Researcher: A leucine on a strand near the end of the chain, with an aspartate and a glutamine close by, marks this site on the flagellar protein FliL from Alteriqipengyuania halimionae.

The target is: MAAYLMGGDHAGSDTDGEHGDTSGEGTDVALVAVEPLLVNLRTNDGQARFLKLRILLAAESPDDVETIETKLPLIIDRYQPFLRELRPEDLAGSAAVYRLKEELILRAADAVGKGVVADVLIQDLIQQ

The starting nanobody is: QVQLVESGGGPVEAGGSLRLSCAASGRTDDLLLFAWFRQAPGKEREFLSVLLWGSDSTSIADSVKGRFTMSRDPAKITVYLQMNGLKPEDTAVYYCAALRDRKSTTYLIKSPYYDWGQGTQVTVSS

The two are predicted to dock like this:
């Protein structure tokens, strides 16, 4: 089991400037898991189709995690109008993933401000 | 725990390319993600990229976006960092880290629950 000990690091670099950089700061990344979202896709053929969406929100810094967690319901609410209009064809192909990711980043920024959510990682994008 | 072995480092001239590999073994049945970091002498460890193991979704740090890409080979349980357009400023020890899914709501990249490789040296000469 890997553990991060106080005053050292596990990766074999154990005493040098591991978090004490005087000219700037190292980059930390924190990921906030979002509960799975089940979304009814808009269809023209009358068949029920669903999207299961699982994402992680990458915080700009660990300091932003509390803001993201506290406002997660607002972020999800800002996603709903966009998600509700998705059709199966909007999810076809690998380019659709990048467009979806971009839209989710923008709507997170509407909810919590720019510079808080740096990226969205898509864990599952499954049509059922 | 997951054992990680990095390889592919070494000396390279400025403008050159290297591909780093990180092969995972041990308890790999619930891997959530892999990440690449680097640490230059006298600097803090710097996050470079993260890849979600199950989906191949990635995020790349702005400092290396456009030059570095992360990918995987699921059959070999291996992730790669392709580094192009290398600069002397990229000289560092490069580390691979892996995190198993702990059903948490938050994962810090520098979490004590990560398994880390020993690092591989990249030296970019001008």
């Amino acid at each position: 089991m890997a553990a991060y000990l106080m005053g050292g690091d596990h990766a074999g670099s154990d005493t040098d400037g591991e978090h004490g950089d005087t000219s700037g700061e190292g980059t930390d990344v924190a990921l906030v898991a979002v509960e799975p979202l089940l979304v009814n896709l808009r269809t023209n053929d009358g068949q029920a189709r669903f999207l299961k969406l699982r994402i992680l929100l990458a915080a700009e810094s660990p300091d932003d995690v509390e803001t993201i967690e506290t406002k997660l319901p607002l972020i999800i609410d800002r996603y709903q109008p966009f998600l509700r209009e998705l059709r199966p064809e909007d999810l076809a192909g690998s380019a659709a993933v990048y467009r979806l990711k971009e839209e989710l980043i923008l709507r997170a920024a509407d909810a919590v401000g720019k510079g808080v959510v740096a990226d969205v990682l898509i864990q599952d994008l499954i049509q059922q | 725990q997951v054992q990680l072995v990095e390889s592919g480092g070494g000396p390279v001239e400025a403008g050159g390319s290297l591909r780093l590999s990180c092969a995972a073994s041990g308890r790999t049945d619930d891997l959530l993600l892999f990440a690449w970091f680097r640490q230059a002498p006298g600097k803090e460890r710097e996050f470079l990229s993260v890849l979600l193991w199950g989906s191949d979704s990635t995020s790349i740090a702005d400092s290396v976006k456009g030059r570095f890409t992360m990918s995987r080979d699921p059959a070999k349980i291996t992730v790669y960092l392709q580094m192009n357009g290398l600069k002397p400023e990229d000289t560092a020890v490069y580390y691979c880290a892996a995190l198993r899914d702990r059903k948490s709501t938050t994962y810090l990249i520098k979490s004590p629950y990560y398994d880390w490789g020993q690092g591989t040296q990249v030296t970019v000469s001008s």

Numbering runs sequentially along each chain, not by an antibody scheme. How do the two meet?

Modeller: Every structure and outcome here is computed, with no affinity measured. The nanobody's CDR2 covers that target leucine, Leu121, along with Asp119, Ile122 and Gln123. CDR3 pairs backbone to backbone with another target strand, at Val29, Leu31 and Ala33, and binder Lys110 forms a salt bridge with target Asp28.

Researcher: What does L32F, in CDR1, do?

Modeller: Predicted affinity rises sharply, making this candidate the running best. Leu32 only grazes target Gln123, whereas the phenylalanine also brushes target Leu56. The binder repositions and loses the Lys110 salt bridge. Such light contacts don't explain so large a gain, though the ring may favor a better overall fit.

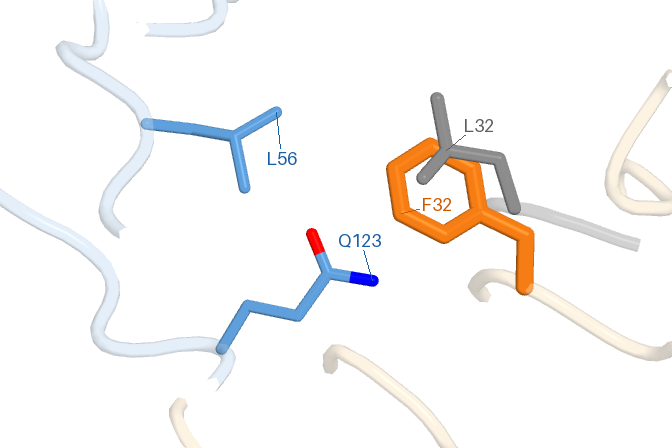
L32F beside target Leu56 and Gln123, with the old side chain gray, the new one orange and target residues blue. Only one of the repeated predictions is pictured each time, with dashes for its possible hydrogen bonds; some don't hold up in repeat predictions, and the text doesn't count them.

Researcher: And L33E, next door?

Modeller: It is expected to hurt badly. Leu33 lightly touches target Leu31, and with glutamate the complex cannot be placed reliably. A charge is probably unwelcome beside that nonpolar side chain.

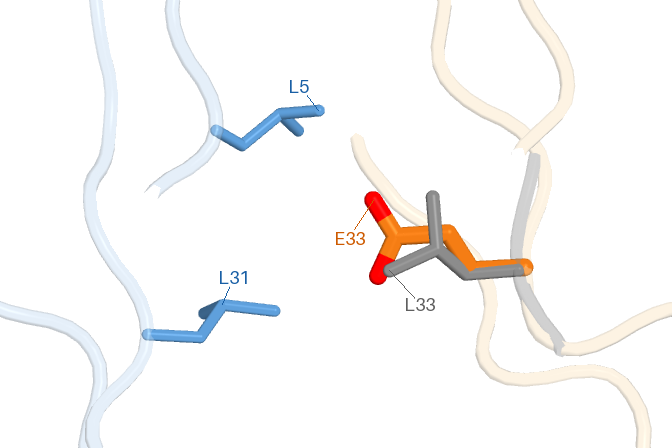
L33E, overlaid on the earlier pose, with target Leu5 and Leu31.

Researcher: How does L52Y fare in CDR2?

Modeller: It is predicted to bind much more weakly. Leu52 nestles against target Leu56, Leu121 and Gln123. Tyrosine keeps Gln123 and hydrogen bonds to target Arg54, but leaves both leucines as the binder moves. New contacts elsewhere, with target Leu31 and Thr27, apparently cannot replace that hydrophobic fit.

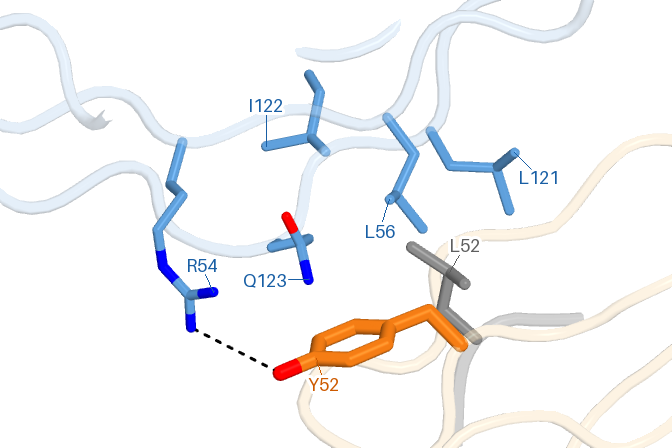
L52Y among target Arg54, Leu56, Leu121 and Gln123.

Researcher: What about I109L, in CDR3?

Modeller: This swap is predicted to improve binding and joins the running best. In the Phe32 design, Ile109 has left its starting partner and merely skims target Ala3 and Leu5. With leucine the binder resettles, restoring the backbone hydrogen bond to target Val29 and resting the side chain on Val29 and Leu31. Branching farther from the backbone may suit that surface.

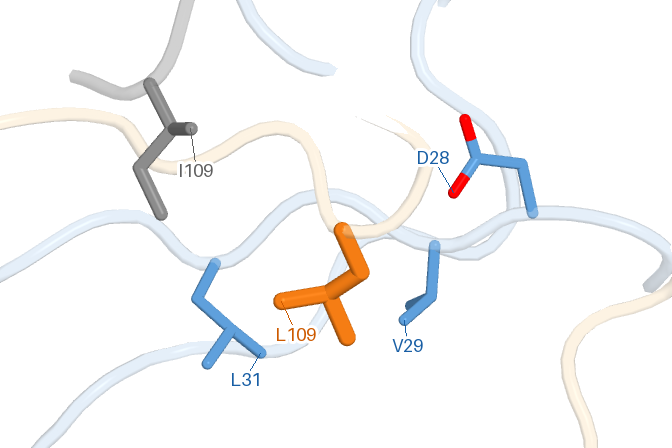
I109L near target Asp28, Val29 and Leu31, with the old binder overlaid on the new pose.

Researcher: And its neighbor, with L108Y?

Modeller: The candidate underperforms in silico. Leu108 lies against target Ala30 and Pro62, and tyrosine adds Val65 on the helix. However, the binder shifts and its Leu109 loses target Leu31, which may cost more than the ring gains.

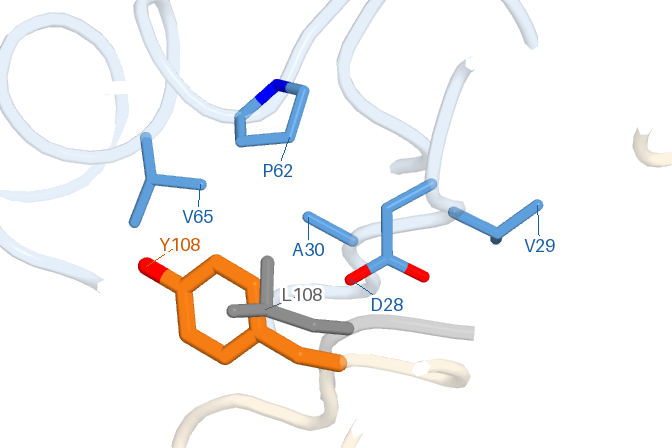
L108Y by target Ala30, Pro62 and Val65, with the old binder overlaid on the new pose.

Researcher: What happens with Y107D, also in CDR3?

Modeller: Predicted affinity falls steeply. Tyr107 bonds through its backbone to target Leu31 while its ring covers Leu31 and Leu56. Aspartate yields no dependable pose, plausibly because a short, charged group cannot shield those leucines.

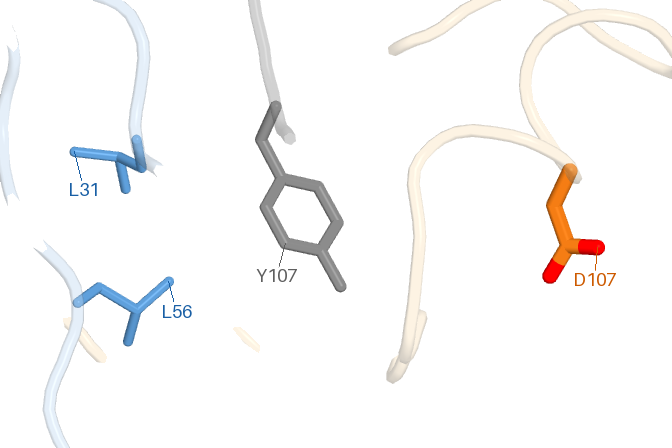
Y107D, overlaid on the earlier pose, with target Leu31 and Leu56.

Researcher: Back in CDR2, what of S55M?

Modeller: It is predicted to impair binding severely. Ser55 hydrogen bonds to the backbone of target Ile122 and sits against Gln123. Methionine stretches along the target from Ile122 to Leu125, and binder Phe32 closes onto Gln123, but the hydrogen bond is gone. That bond seems worth more than the added surface.

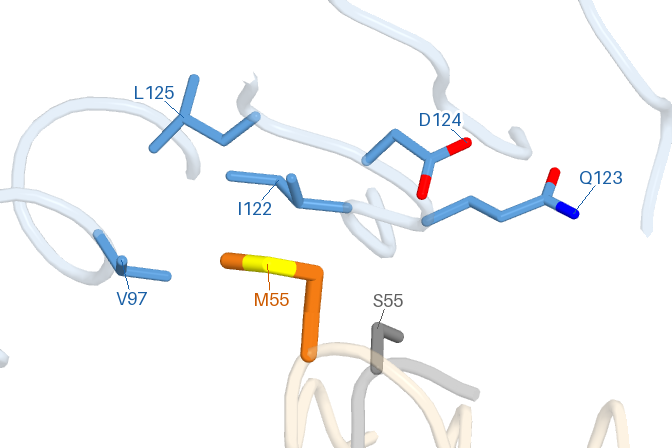
S55M alongside target Ile122, Gln123, Asp124 and Leu125.

Researcher: How does the CDR3 combination R102S/L108Y/K110G compare?

Modeller: It outperforms the running best in silico, and all three swaps are carried forward. Serine removes the positive charge that binder Arg102 holds near target Arg54, and just brushes Gln123. Tyr108 again adds target Val65. Lys110 lies against target Asp28 with a backbone hydrogen bond, while glycine hardly meets it; in the adjusted pose, framework Arg45 forms a salt bridge with Asp28. Less repulsion and the new bridge are plausible reasons, but no single swap can be credited, and L108Y alone is expected to hurt.

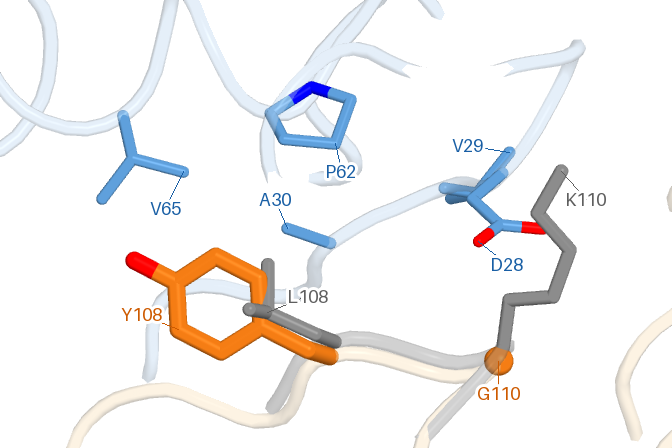
L108Y/K110G with target Asp28, Ala30, Pro62 and Val65, the old binder overlaid on the new pose.

Researcher: What does G110W do at that same position?

Modeller: It is expected to hurt considerably. Unlike glycine, tryptophan makes firm contact with target Tyr4 and Asp28, and its backbone bonds to Asp28. Yet the binder moves and the Arg45 salt bridge disappears, suggesting that bulk here keeps Arg45 from its partner.

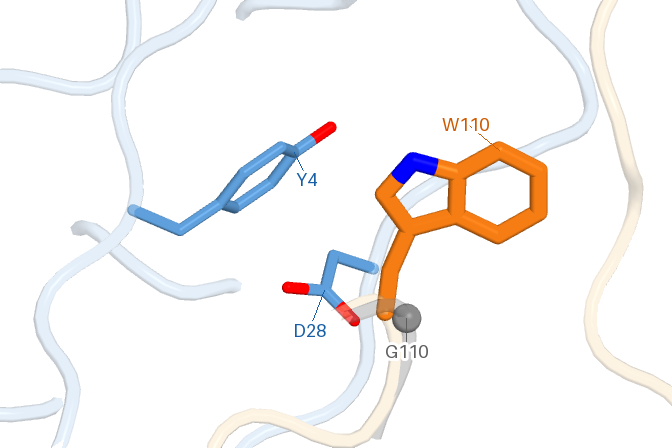
G110W with target Tyr4 and Asp28, the old binder overlaid on the new pose.

Researcher: And T58S, in CDR2?

Modeller: Predicted affinity is essentially unchanged, so Thr58 stays. Both residues hydrogen bond to target Lys101 through their backbone, despite some movement of the binder. Threonine's methyl group seems to matter little.

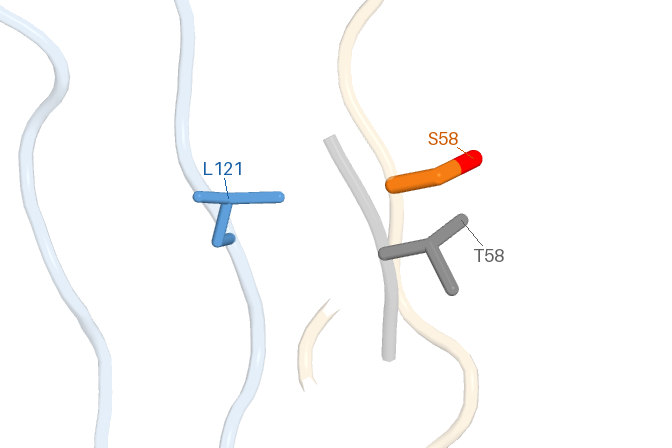
T58S near target Leu121.

Researcher: What if CDR1 reverts, with F32L?

Modeller: The reversion is predicted to bind more weakly. Phe32 by now rests firmly on target Leu56, while leucine only skims Gln123. As the binder shifts, Gly110 gains a backbone bond to target Asp28, but binder Val50 loses target Leu121 and the Tyr107 ring loses target Leu31. Phenylalanine thus appears to support the surrounding hydrophobic contacts too.

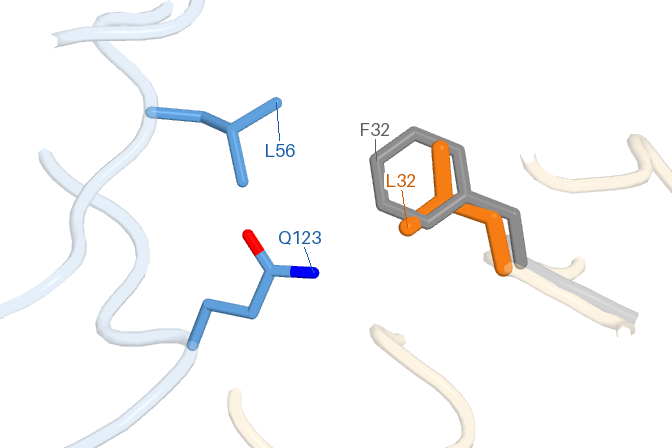
F32L beside target Leu56 and Gln123.

Researcher: How about S59R/Y107T/G110D?

Modeller: That candidate underperforms in silico by a wide margin, and no trustworthy pose emerges. It replaces Ser59, which hydrogen bonds to target Asp119 and touches Leu121, removes the Tyr107 ring from target Leu31 and Leu56, and introduces an acid near target Asp28. Any of these could contribute.

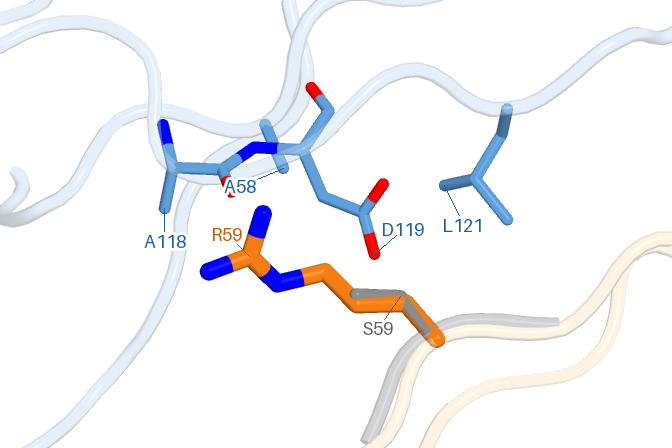
S59R, overlaid on the earlier pose, with target Asp119 and Leu121.

Researcher: And L52D/S59R/L109V?

Modeller: Predicted affinity drops heavily, and the binder's placement is again uncertain. Aspartate replaces the leucine that meets target Leu56 and Leu121, and valine shortens the side chain lying on target Val29 and Leu31. Arginine might seem a natural partner for target Asp119, but both candidates carrying it fare poorly, although neither isolates its effect.

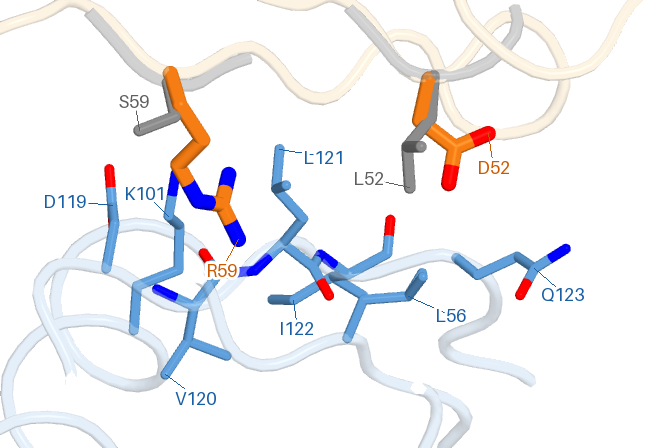
S59R/L52D, overlaid on the earlier pose, with target Leu56, Asp119, Leu121 and Gln123.

Researcher: What comes of V50F/S57D/Y114W?

Modeller: Together they are predicted to impair binding greatly. In CDR2, Val50 touches target Leu121, whereas phenylalanine meets Val29 and Leu31. Asp57 keeps serine's bond to the target Ile122 backbone and adds a salt bridge with Lys101, but also leaves Leu121. CDR3 position 114 makes no lasting contact either way. The shifted binder brings Leu33 onto target Leu31 and moves Asp62 away from the like-charged target Glu60, but loses the Arg45 bridge. That loss and the reduced cover on Leu121 may outweigh the gains.

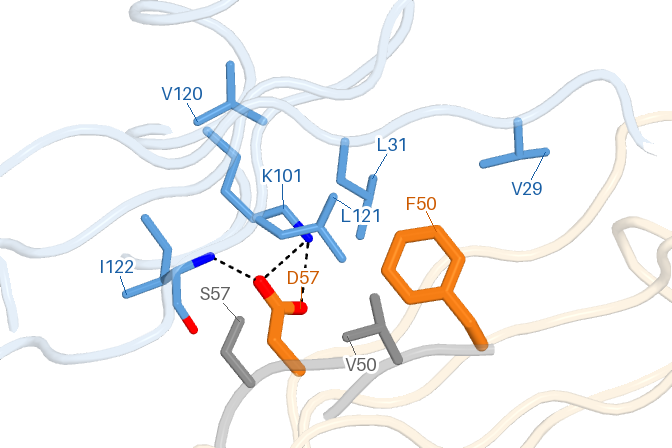
S57D/V50F among target Val29, Leu31, Lys101, Leu121 and Ile122.

Researcher: And S55N/Y107W/Y108V?

Modeller: This set is predicted to bind far more weakly. Asn55 keeps serine's bond to the target Ile122 backbone and adds one to Gln123. Trp107 keeps tyrosine's contacts and adds target Ala33. Val108 retains only target Pro62, giving up Ala30 and Val65, and binder Val50 slips off Leu121 as the pose changes. The lost hydrophobic contacts may be responsible, but the swaps cannot be separated.

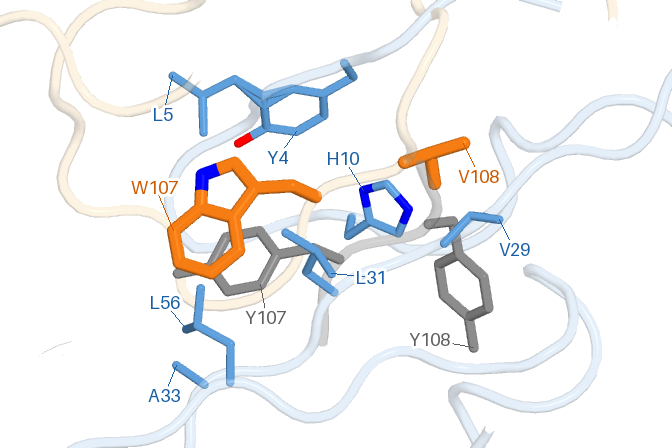
Y107W/Y108V with target Val29, Leu31, Ala33 and Leu56.

Researcher: Which design comes out on top overall?

Modeller: The one carrying L32F/R102S/L108Y/I109L/K110G. It is predicted to bind much more tightly than the start, with a confidently modelled interface.

Its sequence is: QVQLVESGGGPVEAGGSLRLSCAASGRTDDLFLFAWFRQAPGKEREFLSVLLWGSDSTSIADSVKGRFTMSRDPAKITVYLQMNGLKPEDTAVYYCAALRDSKSTTYYLGSPYYDWGQGTQVTVSS

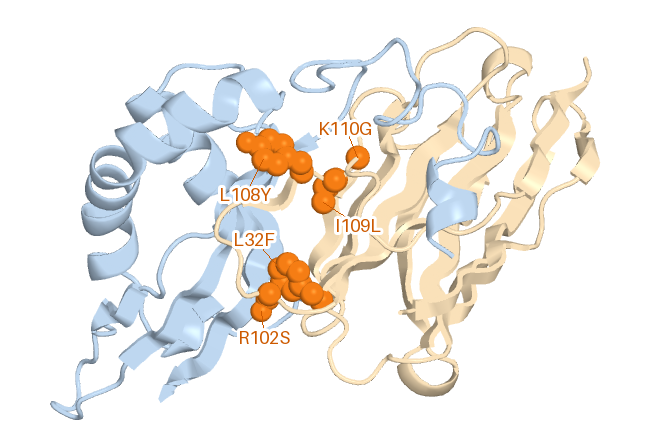
The final complex, with the target pale blue, the binder pale orange and side chains that differ from the start as orange spheres.

Researcher: So what does this target want from a binder?

Modeller: The predictions favor well-fitted hydrophobic cover over target Val29, Leu31, Leu56 and Leu121. The binder supplies it with aromatic rings at Phe32 and Tyr107 and aliphatic side chains at Val50, Leu52 and Leu109, while CDR3 residues 105, 107 and 109 pair their backbones with the target strand. Tyr108 reaches the target helix but is favored only in combination.

Around that core, they favor small polar residues, with Ser55 and Ser57 bonding to the target Ile122 backbone and Ser59 to Asp119. Glycine at 110 appears to leave target Asp28 free for binder Arg45, and serine at 102 avoids a like charge beside target Arg54.

They disfavor acids at binder positions 33 and 107, tyrosine at 52, methionine at 55 and tryptophan at 110. Added contacts tend not to pay when they displace the hydrophobic cover, the bond to Ile122 or the Arg45 bridge.